# A nanobody against ribosomal-protein-S18p-alanine acetyltransferase

The target was ribosomal-protein-S18p-alanine acetyltransferase from Gammaproteobacteria.

Target sequence: MNNPKTLSSLLIIDDQVLGYFVATHSPDSVDLLNICIHPEHQHQGLGTQLFDYLTQQLQALSLNTIFIEVRASNKSALLFYQKLGFNVIDSRKKYYSNGEDAKILRLQIR

Starting nanobody, numbered sequentially: EVQLVESGGGLVQPGGSLRLSCAASGFTLSLATMAWFRQAPGKEREGVSGIVTFNGRTYYADSVKGRFTISSDNAKNTVYLQMNSLRPEDTAVYYCARSDDIIIGSLKPSLYPYWGKGTLVTVSS

Modelled complex:
């Protein structure tokens, strides 16, 4: 059985790390563990550019399905992922140790 | 396995031009940051130019701006460095380098884990 493989990339501008993503993948799907942009540089399209880079890497690997797990209370992340085309496909009650629910989101890359 | 093979170096007079090529294999060129570095005898390796092949964004060291142009042909898996108005101080071994990260405006060797073997450019009267 193959172990999950890690994909990660930094976004570096003028020697400063401004963002990154980390994902793991198996033969059939991808789990996006985190994607973030430095707070002082958000809302400048950098997150979308970094995500587009991720999706092109996945297409080169013939992977087209991405899952992400988001706290139900994290409305800004939910809105961001939904703007990228993710859909909520499940909700896990009391998933986190504080009793908070998780939303499971999925994106099918074209 | 990632491989980078430079070519196009040679002897040229001051004011002349050369075009370097970096043939890439073992990865999809459109998913990389590619850069040219150079090392003159007795000097440390220094950055020349970089390109994010995903979106075509380029960066140049101040010493080569306006004279050198980096480009990529992703269909041919090749990166080019067009060098015009060459000067004796451009004499160096030129190296092609690759990173999986998106890197703009940074030409530190430590950010680029993959390197070619280099091609010699000599600019002399």
């Amino acid at each position: 059985m193959n172990n999950p493989k890690t994909l990660s990339s930094l976004l570096i501008i003028d020697d400063q790390v401004l963002g990154y993503f980390v994902a793991t993948h198996s033969p059939d799907s991808v789990d996006l563990l985190n994607i973030c942009i430095h707070p002082e540089h958000q809302h400048q399209g950098l997150g979308t550019q970094l995500f587009d880079y991720l999706t092109q890497q996945l297409q080169a690997l013939s992977l087209n399905t991405i899952f992400i797990e988001v706290r139900a209370s994290n409305k800004s992340a939910l809105l961001f992922y939904q703007k990228l085309g993710f859909n909520v496909i499940d909700s896990r009650k009391k998933y986190y140790s504080n009793g908070e629910d998780a939303k499971i989101l999925r994106l099918q890359i074209r | 396995e990632v491989q980078l093979v430079e070519s196009g170096g040679g002897l040229v007079q001051p004011g002349g031009s050369l075009r370097l090529s970096c043939a890439a294999s073992g990865f999809t060129l459109s998913l990389a940051t590619m850069a040219w570095f150079r090392q003159a005898p007795g000097k440390e390796r220094e950055g020349v130019s970089g390109i994010v092949t995903f979106n075509g964004r380029t960066y140049y060291a101040d010493s080569v701006k306006g004279r050198f142009t980096i480009s990529s042909d992703n269909a041919k898996n090749t990166v080019y460095l067009q060098m015009n108005s060459l000067r004796p101080e451009d004499t160096a071994v030129y190296y092609c380098a690759r990173s999986d990260d998106i890197i703009i405006g940074s030409l530190k060797p430590s950010l680029y884990p993959y390197w070619g073997k280099g091609t010699l450019v000599t600019v002399s009267s």

Every structure and effect on binding reported here came from computation, not experiment.

## CDR3 and the target strand

Trial 1 introduced A32F, D101M and I102L. A32 had grazed target Y53, D101 had hydrogen-bonded to the backbone of target L10, and I102 had paired backbones with target L10 and I12 while packing against L11 and Y53. Predicted affinity went down, so the starting sequence remained the working design. L102 additionally reached target L50, but M101 lost the L10 hydrogen bond, and binder D100 lost its backbone bonds to target S9 and Y53. The polar losses may have outweighed the added packing.

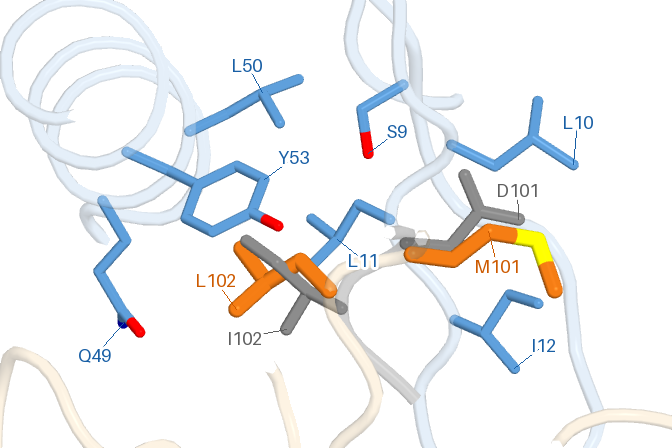
I102L and D101M near target L10, L11, I12 and Y53, with old side chains gray, new ones orange and target residues blue. Only one of the repeated predictions is pictured each time, with dashes for its possible hydrogen bonds; the text follows the consensus of the predictions, so the two can differ.

Trial 2 combined F54T, D101V and S106K. F54 had rested against the target helix at D52, Y53 and Q56, D101 had bonded to target L10, and S106 to target D15. The mutations made the nanobody bind far worse in the prediction. No reliable pose emerged, though giving up an aromatic ring and two small hydrogen-bonding side chains could have weakened three sites at once.

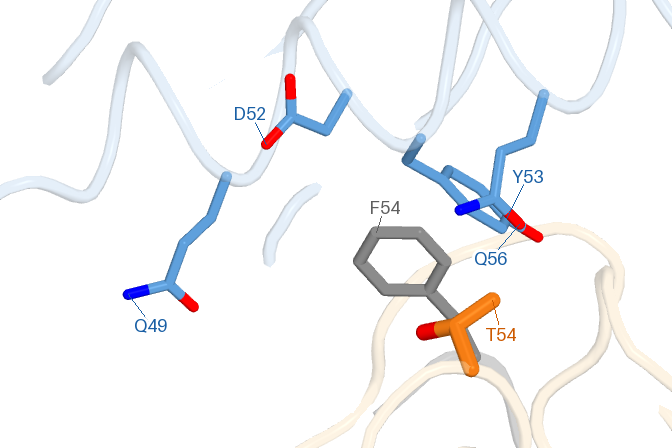
F54T, laid onto the earlier design's pose, beside target D52, Y53 and Q56.

Trial 3 made D100E, I104S and S106D. The D100 backbone had bonded to target S9 and Y53, I104 had paired with target I12 and D14 and covered I13, and S106 had bonded to target D15. The computed verdict was strongly destabilizing for binding. The complex could not be modelled confidently. Serine plausibly covered I13 poorly, and a new carboxylate may have repelled D15.

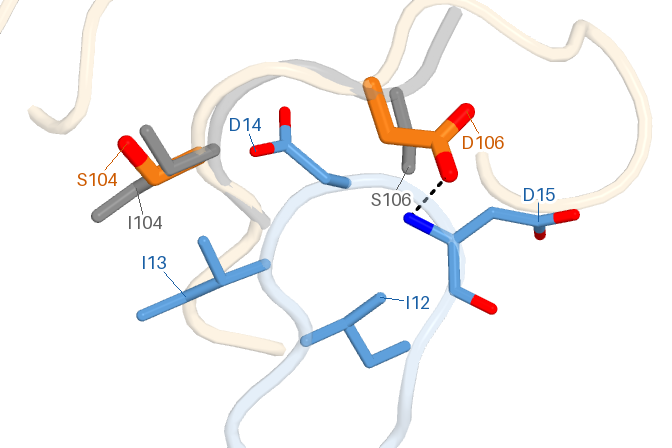
S106D and I104S near target I12, I13, D14 and D15.

Trial 4 tested T28P, S30R and I102L. Neither T28 nor S30 had touched the target consistently, while I102 had lain against target L11 and Y53. So edited, the nanobody was expected to bind more strongly, and it became the working design. R30 brushed target Q56 and A60. L102 kept the strand pairing, reached target L50 and took over from D100 a backbone bond to target S9. Leucine may have fitted well between strand and helix, although its contribution was not isolated.

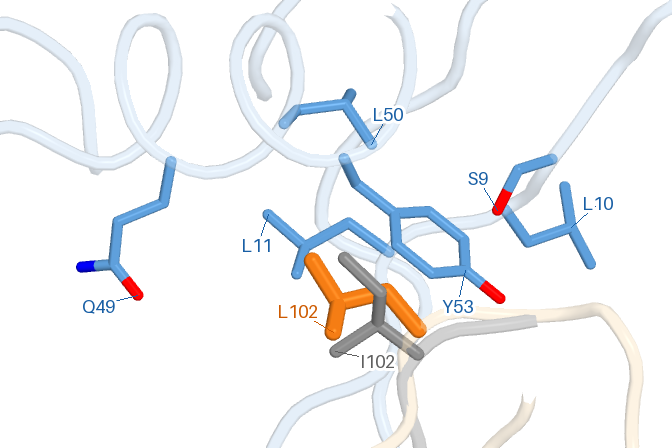
I102L among target S9, L10, L11, L50 and Y53.

## The helix face and the adjoining strand

Trial 5 brought F54L, D101N and S106N. F54 had covered target D52, Y53 and Q56, while D101 and S106 had bonded to target L10 and D15, respectively. The variant was predicted to engage the target less tightly than the working design. N101 preserved its bond, and N106 bonded to both target D14 and D15. However, L54 no longer reached target D52, and binder L111 left target I12, so reduced packing was a possible cause.

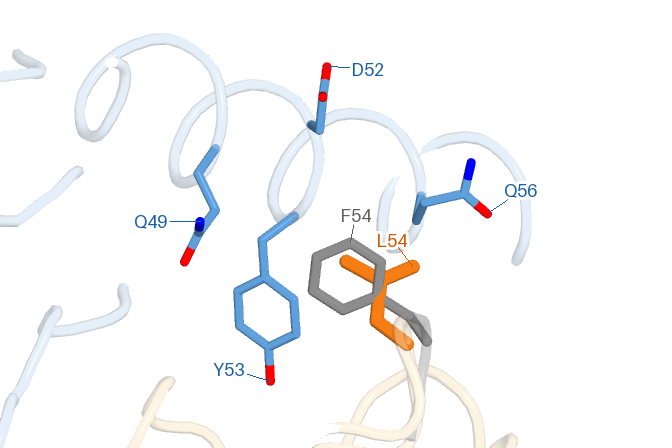
F54L beside target D52, Y53 and Q56.

Trial 6 paired L31I with L102G. L31 had packed against target Q56 and Q57 and made a backbone bond to Y53, while L102 had contacted target L11, L50 and Y53. The pair appeared to impair modelled binding severely. The pose shifted, placing I31 against target S9, F21 and L50. G102 still paired with the strand but packed against nothing, suggesting that backbone bonds alone could not hold the original arrangement.

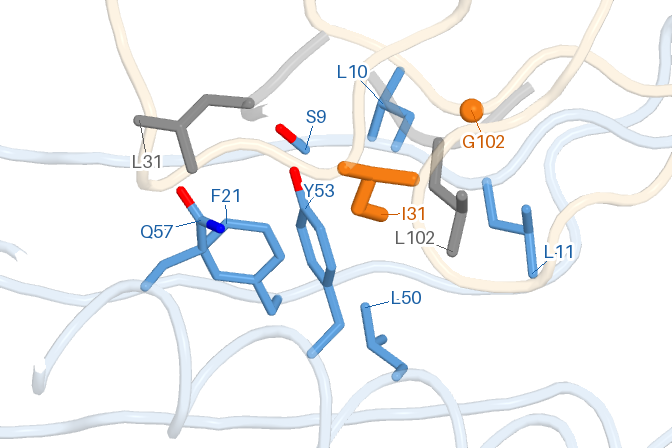
L102G and L31I with target S9, L11, F21, L50 and Y53.

Trial 7 combined D101M with the reversion L102I. D101 had bonded to target L10, and L102 had made a backbone bond to target S9 alongside its pairing and packing. Predicted affinity fell. I102 packed against the same residues as leucine had, but the S9 bond disappeared, and M101 exchanged its hydrogen bond for contact with target I12. As in trial 1, extra nonpolar contact seemed a poor substitute.

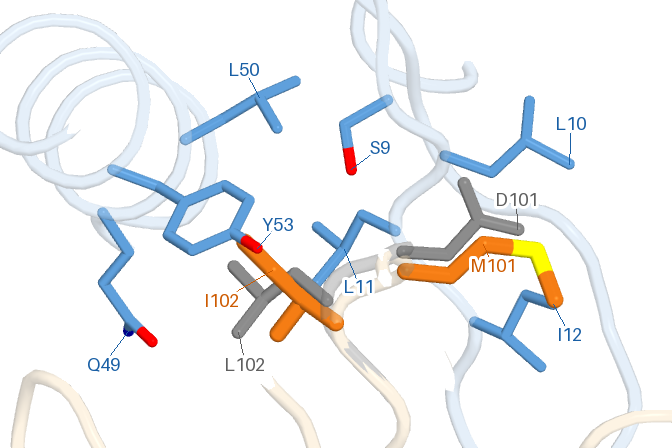
L102I and D101M near target S9, L10, I12 and L50.

Trial 8 introduced R30Y, L31K and K108Y. R30 had skimmed target Q56 and A60, L31 had contacted target Y53, Q56 and Q57, and K108 had lain against target D15. These mutations made computed binding much worse. Y30 packed against A60, K31 retained only Q57, and Y108 hydrogen-bonded to D15. Removing the positive charge beside that aspartate may have mattered, but the contacts did not explain so large a decline.

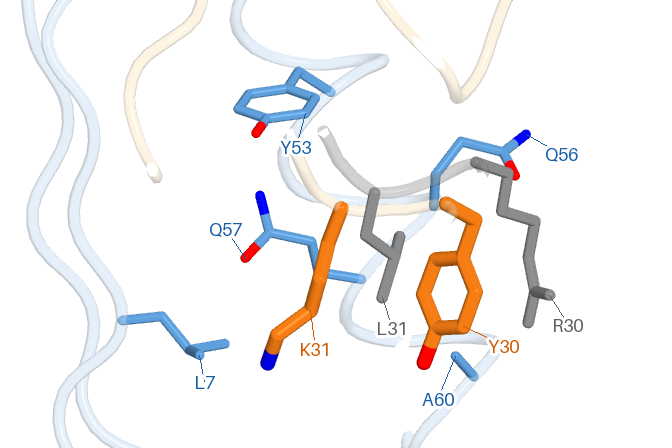
L31K and R30Y near target Y53, Q56, Q57 and A60.

## Around target I12 and I13

Trial 9 made I104K and L111Y. I104 had covered target I13 while pairing with the strand, and L111 had packed against target I12. The change was judged strongly destabilizing for predicted binding. No trustworthy pose was obtained. A charged group and a bulky phenol may both have been ill suited to these aliphatic surfaces.

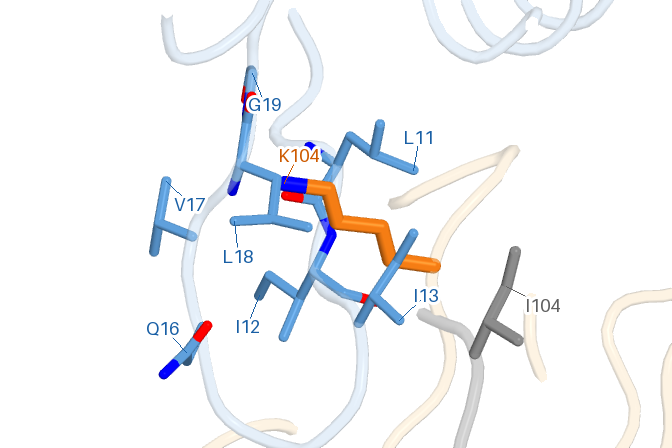
I104K, laid onto the earlier design's pose, near target L11, I12 and I13.

Trial 10 tested I104L, S106D and L111W, whose original residues had contacted target I13, D15 and I12, respectively. With these mutations, the nanobody was expected to bind far less strongly. Again the pose was uncertain. Repulsion from D15, the bulk of tryptophan or the loss of isoleucine's strand-favoring β-branch could each have contributed.

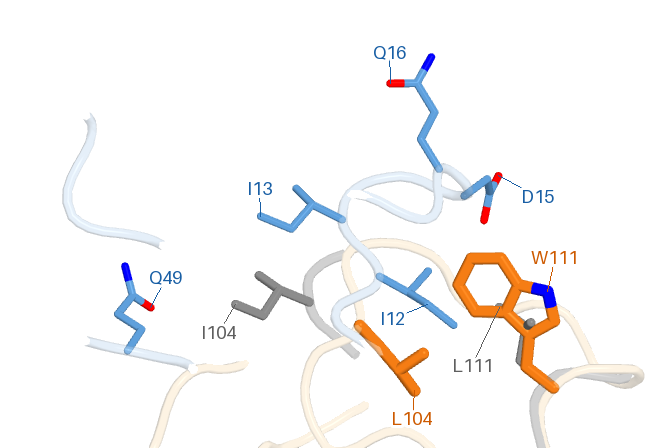
I104L and L111W, laid onto the earlier design's pose, near target I12, I13 and D15.

## CDR1 and CDR3 around target Y53

Trial 11 paired L31F with I103L. L31 had lain along the target helix at Y53, Q56 and Q57, and I103 against target I12. The variant engaged the target less tightly in the model than the working design did. F31 added target A60 and L103 kept I12, but binder L102 lost target L50. The larger ring may have eased the nanobody away from that hydrophobic contact.

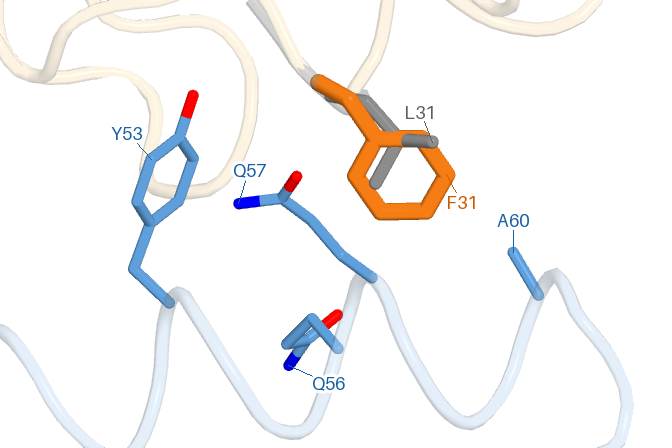
L31F beside target Y53, Q56, Q57 and A60.

Trial 12 combined L31A and D101N. L31 had touched the same three helix residues, and D101 had bonded to and packed against target L10. The pair appeared to improve predicted binding and was carried forward. A31 retained only target Q57, while N101 kept both L10 interactions and added a backbone bond to target Y53. Since D101N had also been part of the weaker trial 5, its value probably depended on its surroundings, perhaps including the room left by alanine.

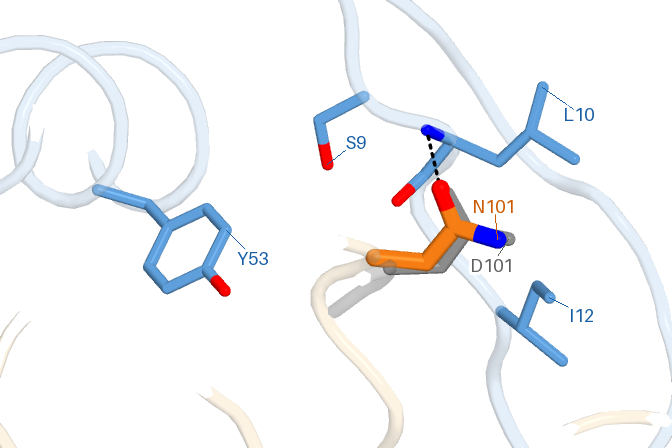
D101N near target S9, L10, I12 and Y53.

Trial 13 brought L102P and S106T. L102 had paired with target L10 and I12 and reached L50, while S106 had bonded to target D15. Computed affinity dropped sharply. T106 preserved the D15 contacts, but P102 lost the backbone bonds to target S9 and L10, along with the L50 packing. Proline lacks a backbone NH, which likely broke the strand pairing, and a new salt bridge from binder K108 to D15 did not compensate.

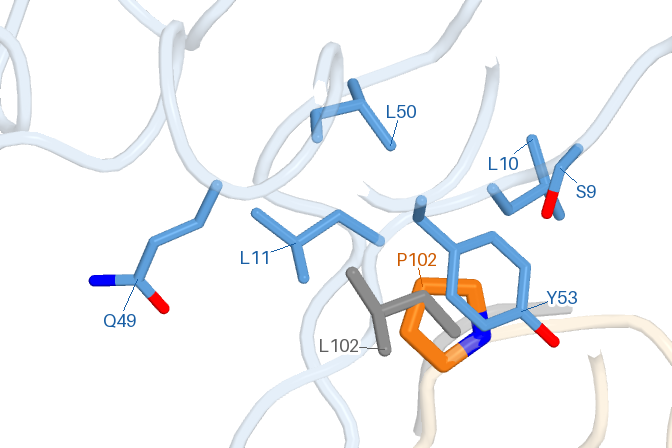
L102P among target S9, L10, L11, L50 and Y53.

Trial 14 introduced A32P, N101L and S106D. A32 had grazed target Y53, N101 had bonded to target L10 and Y53, and S106 to the side chain of target D15. The mutations made the nanobody bind much worse in the calculation. P32 packed against Y53, but L101 lost both hydrogen bonds, D106 bonded only to the D15 backbone, and binder I104 lost its pairing with target D14. Adjacent negative charges may have loosened that end of the strand.

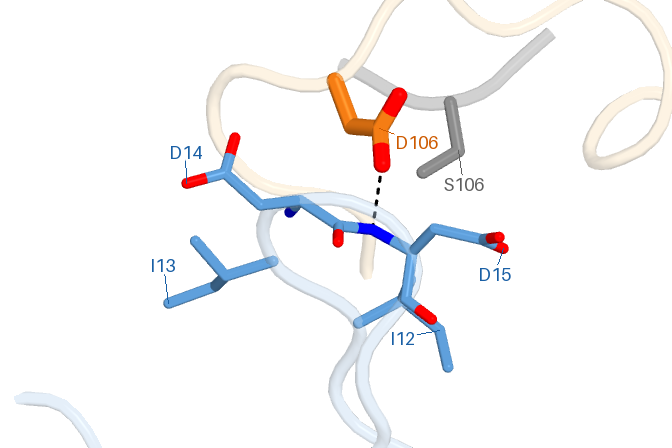
S106D near target I13, D14 and D15.

Trial 15 made A32Q, T33S and N101Y. A32 and T33 had only brushed target Y53, whereas N101 had bonded to both target L10 and Y53. The modelled effect on binding was destabilizing. Q32 and S33 remained marginal. Y101 kept the Y53 bond and reached target I12 but lost the L10 bond, again suggesting that a short polar side chain suited this position.

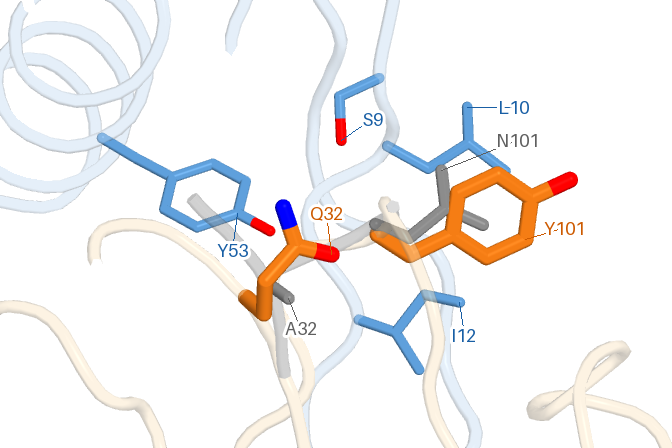
N101Y and A32Q near target L10, I12 and Y53.

## The periphery and the strand edge

Trial 16 tested L29V, T53V and K108R. Binder L29 and T53 had made no lasting target contact, and K108 had packed against target D15. Edited this way, the nanobody was predicted to bind more strongly, and it became the working design. Neither valine made steady contact, and R108 stayed against D15. Elsewhere, A31 reached target Q56, while T33 and D100 gained backbone bonds to target Y53 and S9, respectively. The benefit may have come indirectly, through better-seated loops.

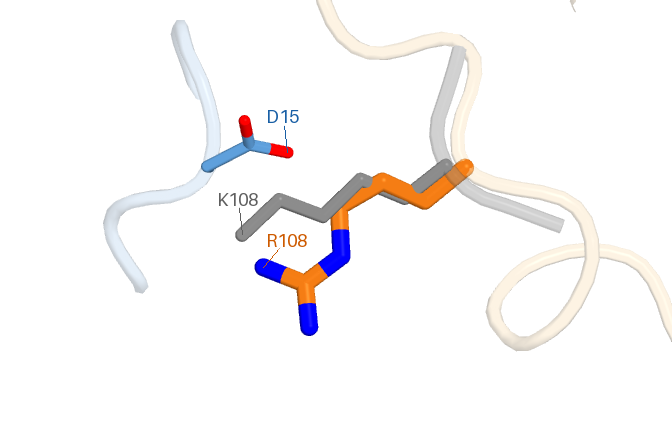
K108R beside target D15.

Trial 17 combined R57E, N101Y and G105W. Binder R57 and G105 had lightly touched target Q49 and D14, respectively, and N101 had bonded to target L10 and Y53. The variant was expected to engage the target far less tightly than the working design. With no dependable pose, the cause stayed open, although tryptophan might have crowded a turn that needed glycine.

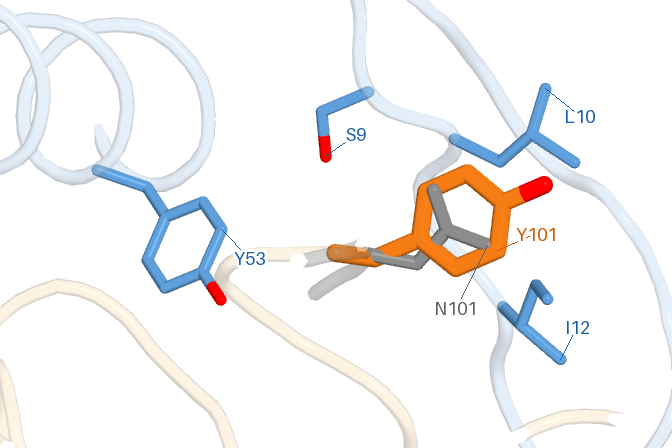
N101Y, laid onto the earlier design's pose, near target L10, I12 and Y53.

Trial 18 introduced A31K, A32I and N101W. A31 had packed against target Q56 and Q57, A32 had grazed target Y53, and N101 had bonded to target L10 and Y53. The set appeared to impair computed binding greatly. K31 hydrogen-bonded to Q56 and I32 stayed marginal, while W101 spread over target S9, L10 and I12 but lost both bonds. The backbone bonds that T33 and D100 had just gained also vanished, suggesting that added bulk had displaced the loops.

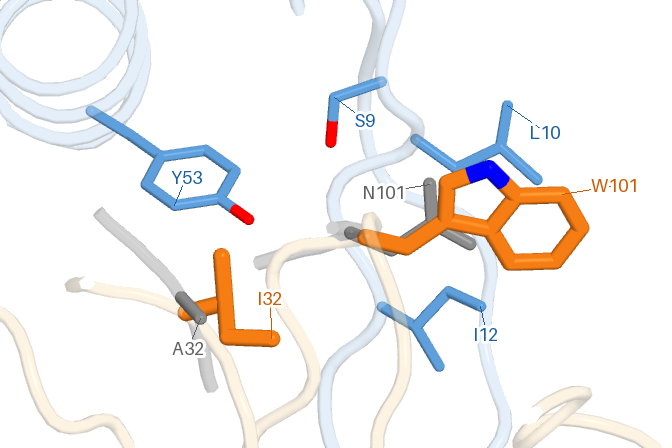
N101W and A32I near target S9, L10, I12 and Y53.

## The interface as a whole

The best design came from trial 16 and carried T28P, L29V, S30R, L31A, T53V, D101N, I102L and K108R. It had a confidently modelled interface and was predicted to bind far better than the starting nanobody.

Final sequence: EVQLVESGGGLVQPGGSLRLSCAASGFPVRAATMAWFRQAPGKEREGVSGIVVFNGRTYYADSVKGRFTISSDNAKNTVYLQMNSLRPEDTAVYYCARSDNLIIGSLRPSLYPYWGKGTLVTVSS

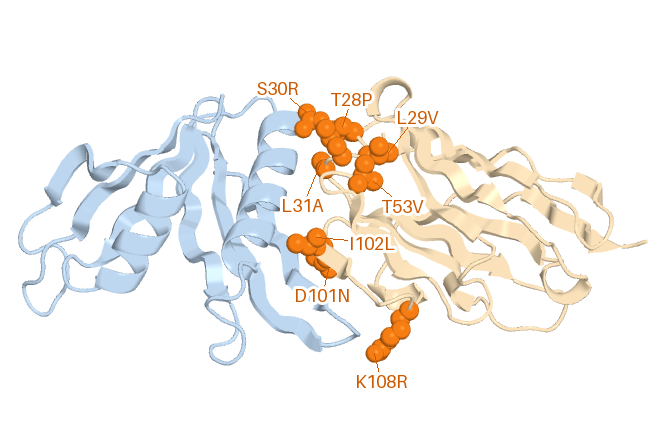
The final complex, with the target pale blue, the nanobody pale orange and side chains that differed from the start as orange spheres.

The predictions favored a CDR3 that paired, through binder positions 102 and 104, with the backbones of target L10, I12 and D14. Although no mutation was tested alone, the preferred side chains were leucine at 102 for target L11, L50 and Y53, isoleucine at 104 for target I13, and aliphatic residues at 103 and 111 for target I12. Position 101 favored a short polar residue, such as asparagine, able to bond to the L10 backbone.

At the target helix, the models favored binder F54 against D52, Y53 and Q56, with small residues at binder positions 31 and 32. Beside target D15, they favored serine at 106 and a positive side chain at 108. They argued against glycine or proline at 102, large or nonpolar residues at 101, aromatic bulk at 111, replacing I104, and placing aspartate at 106 next to the target's acidic loop.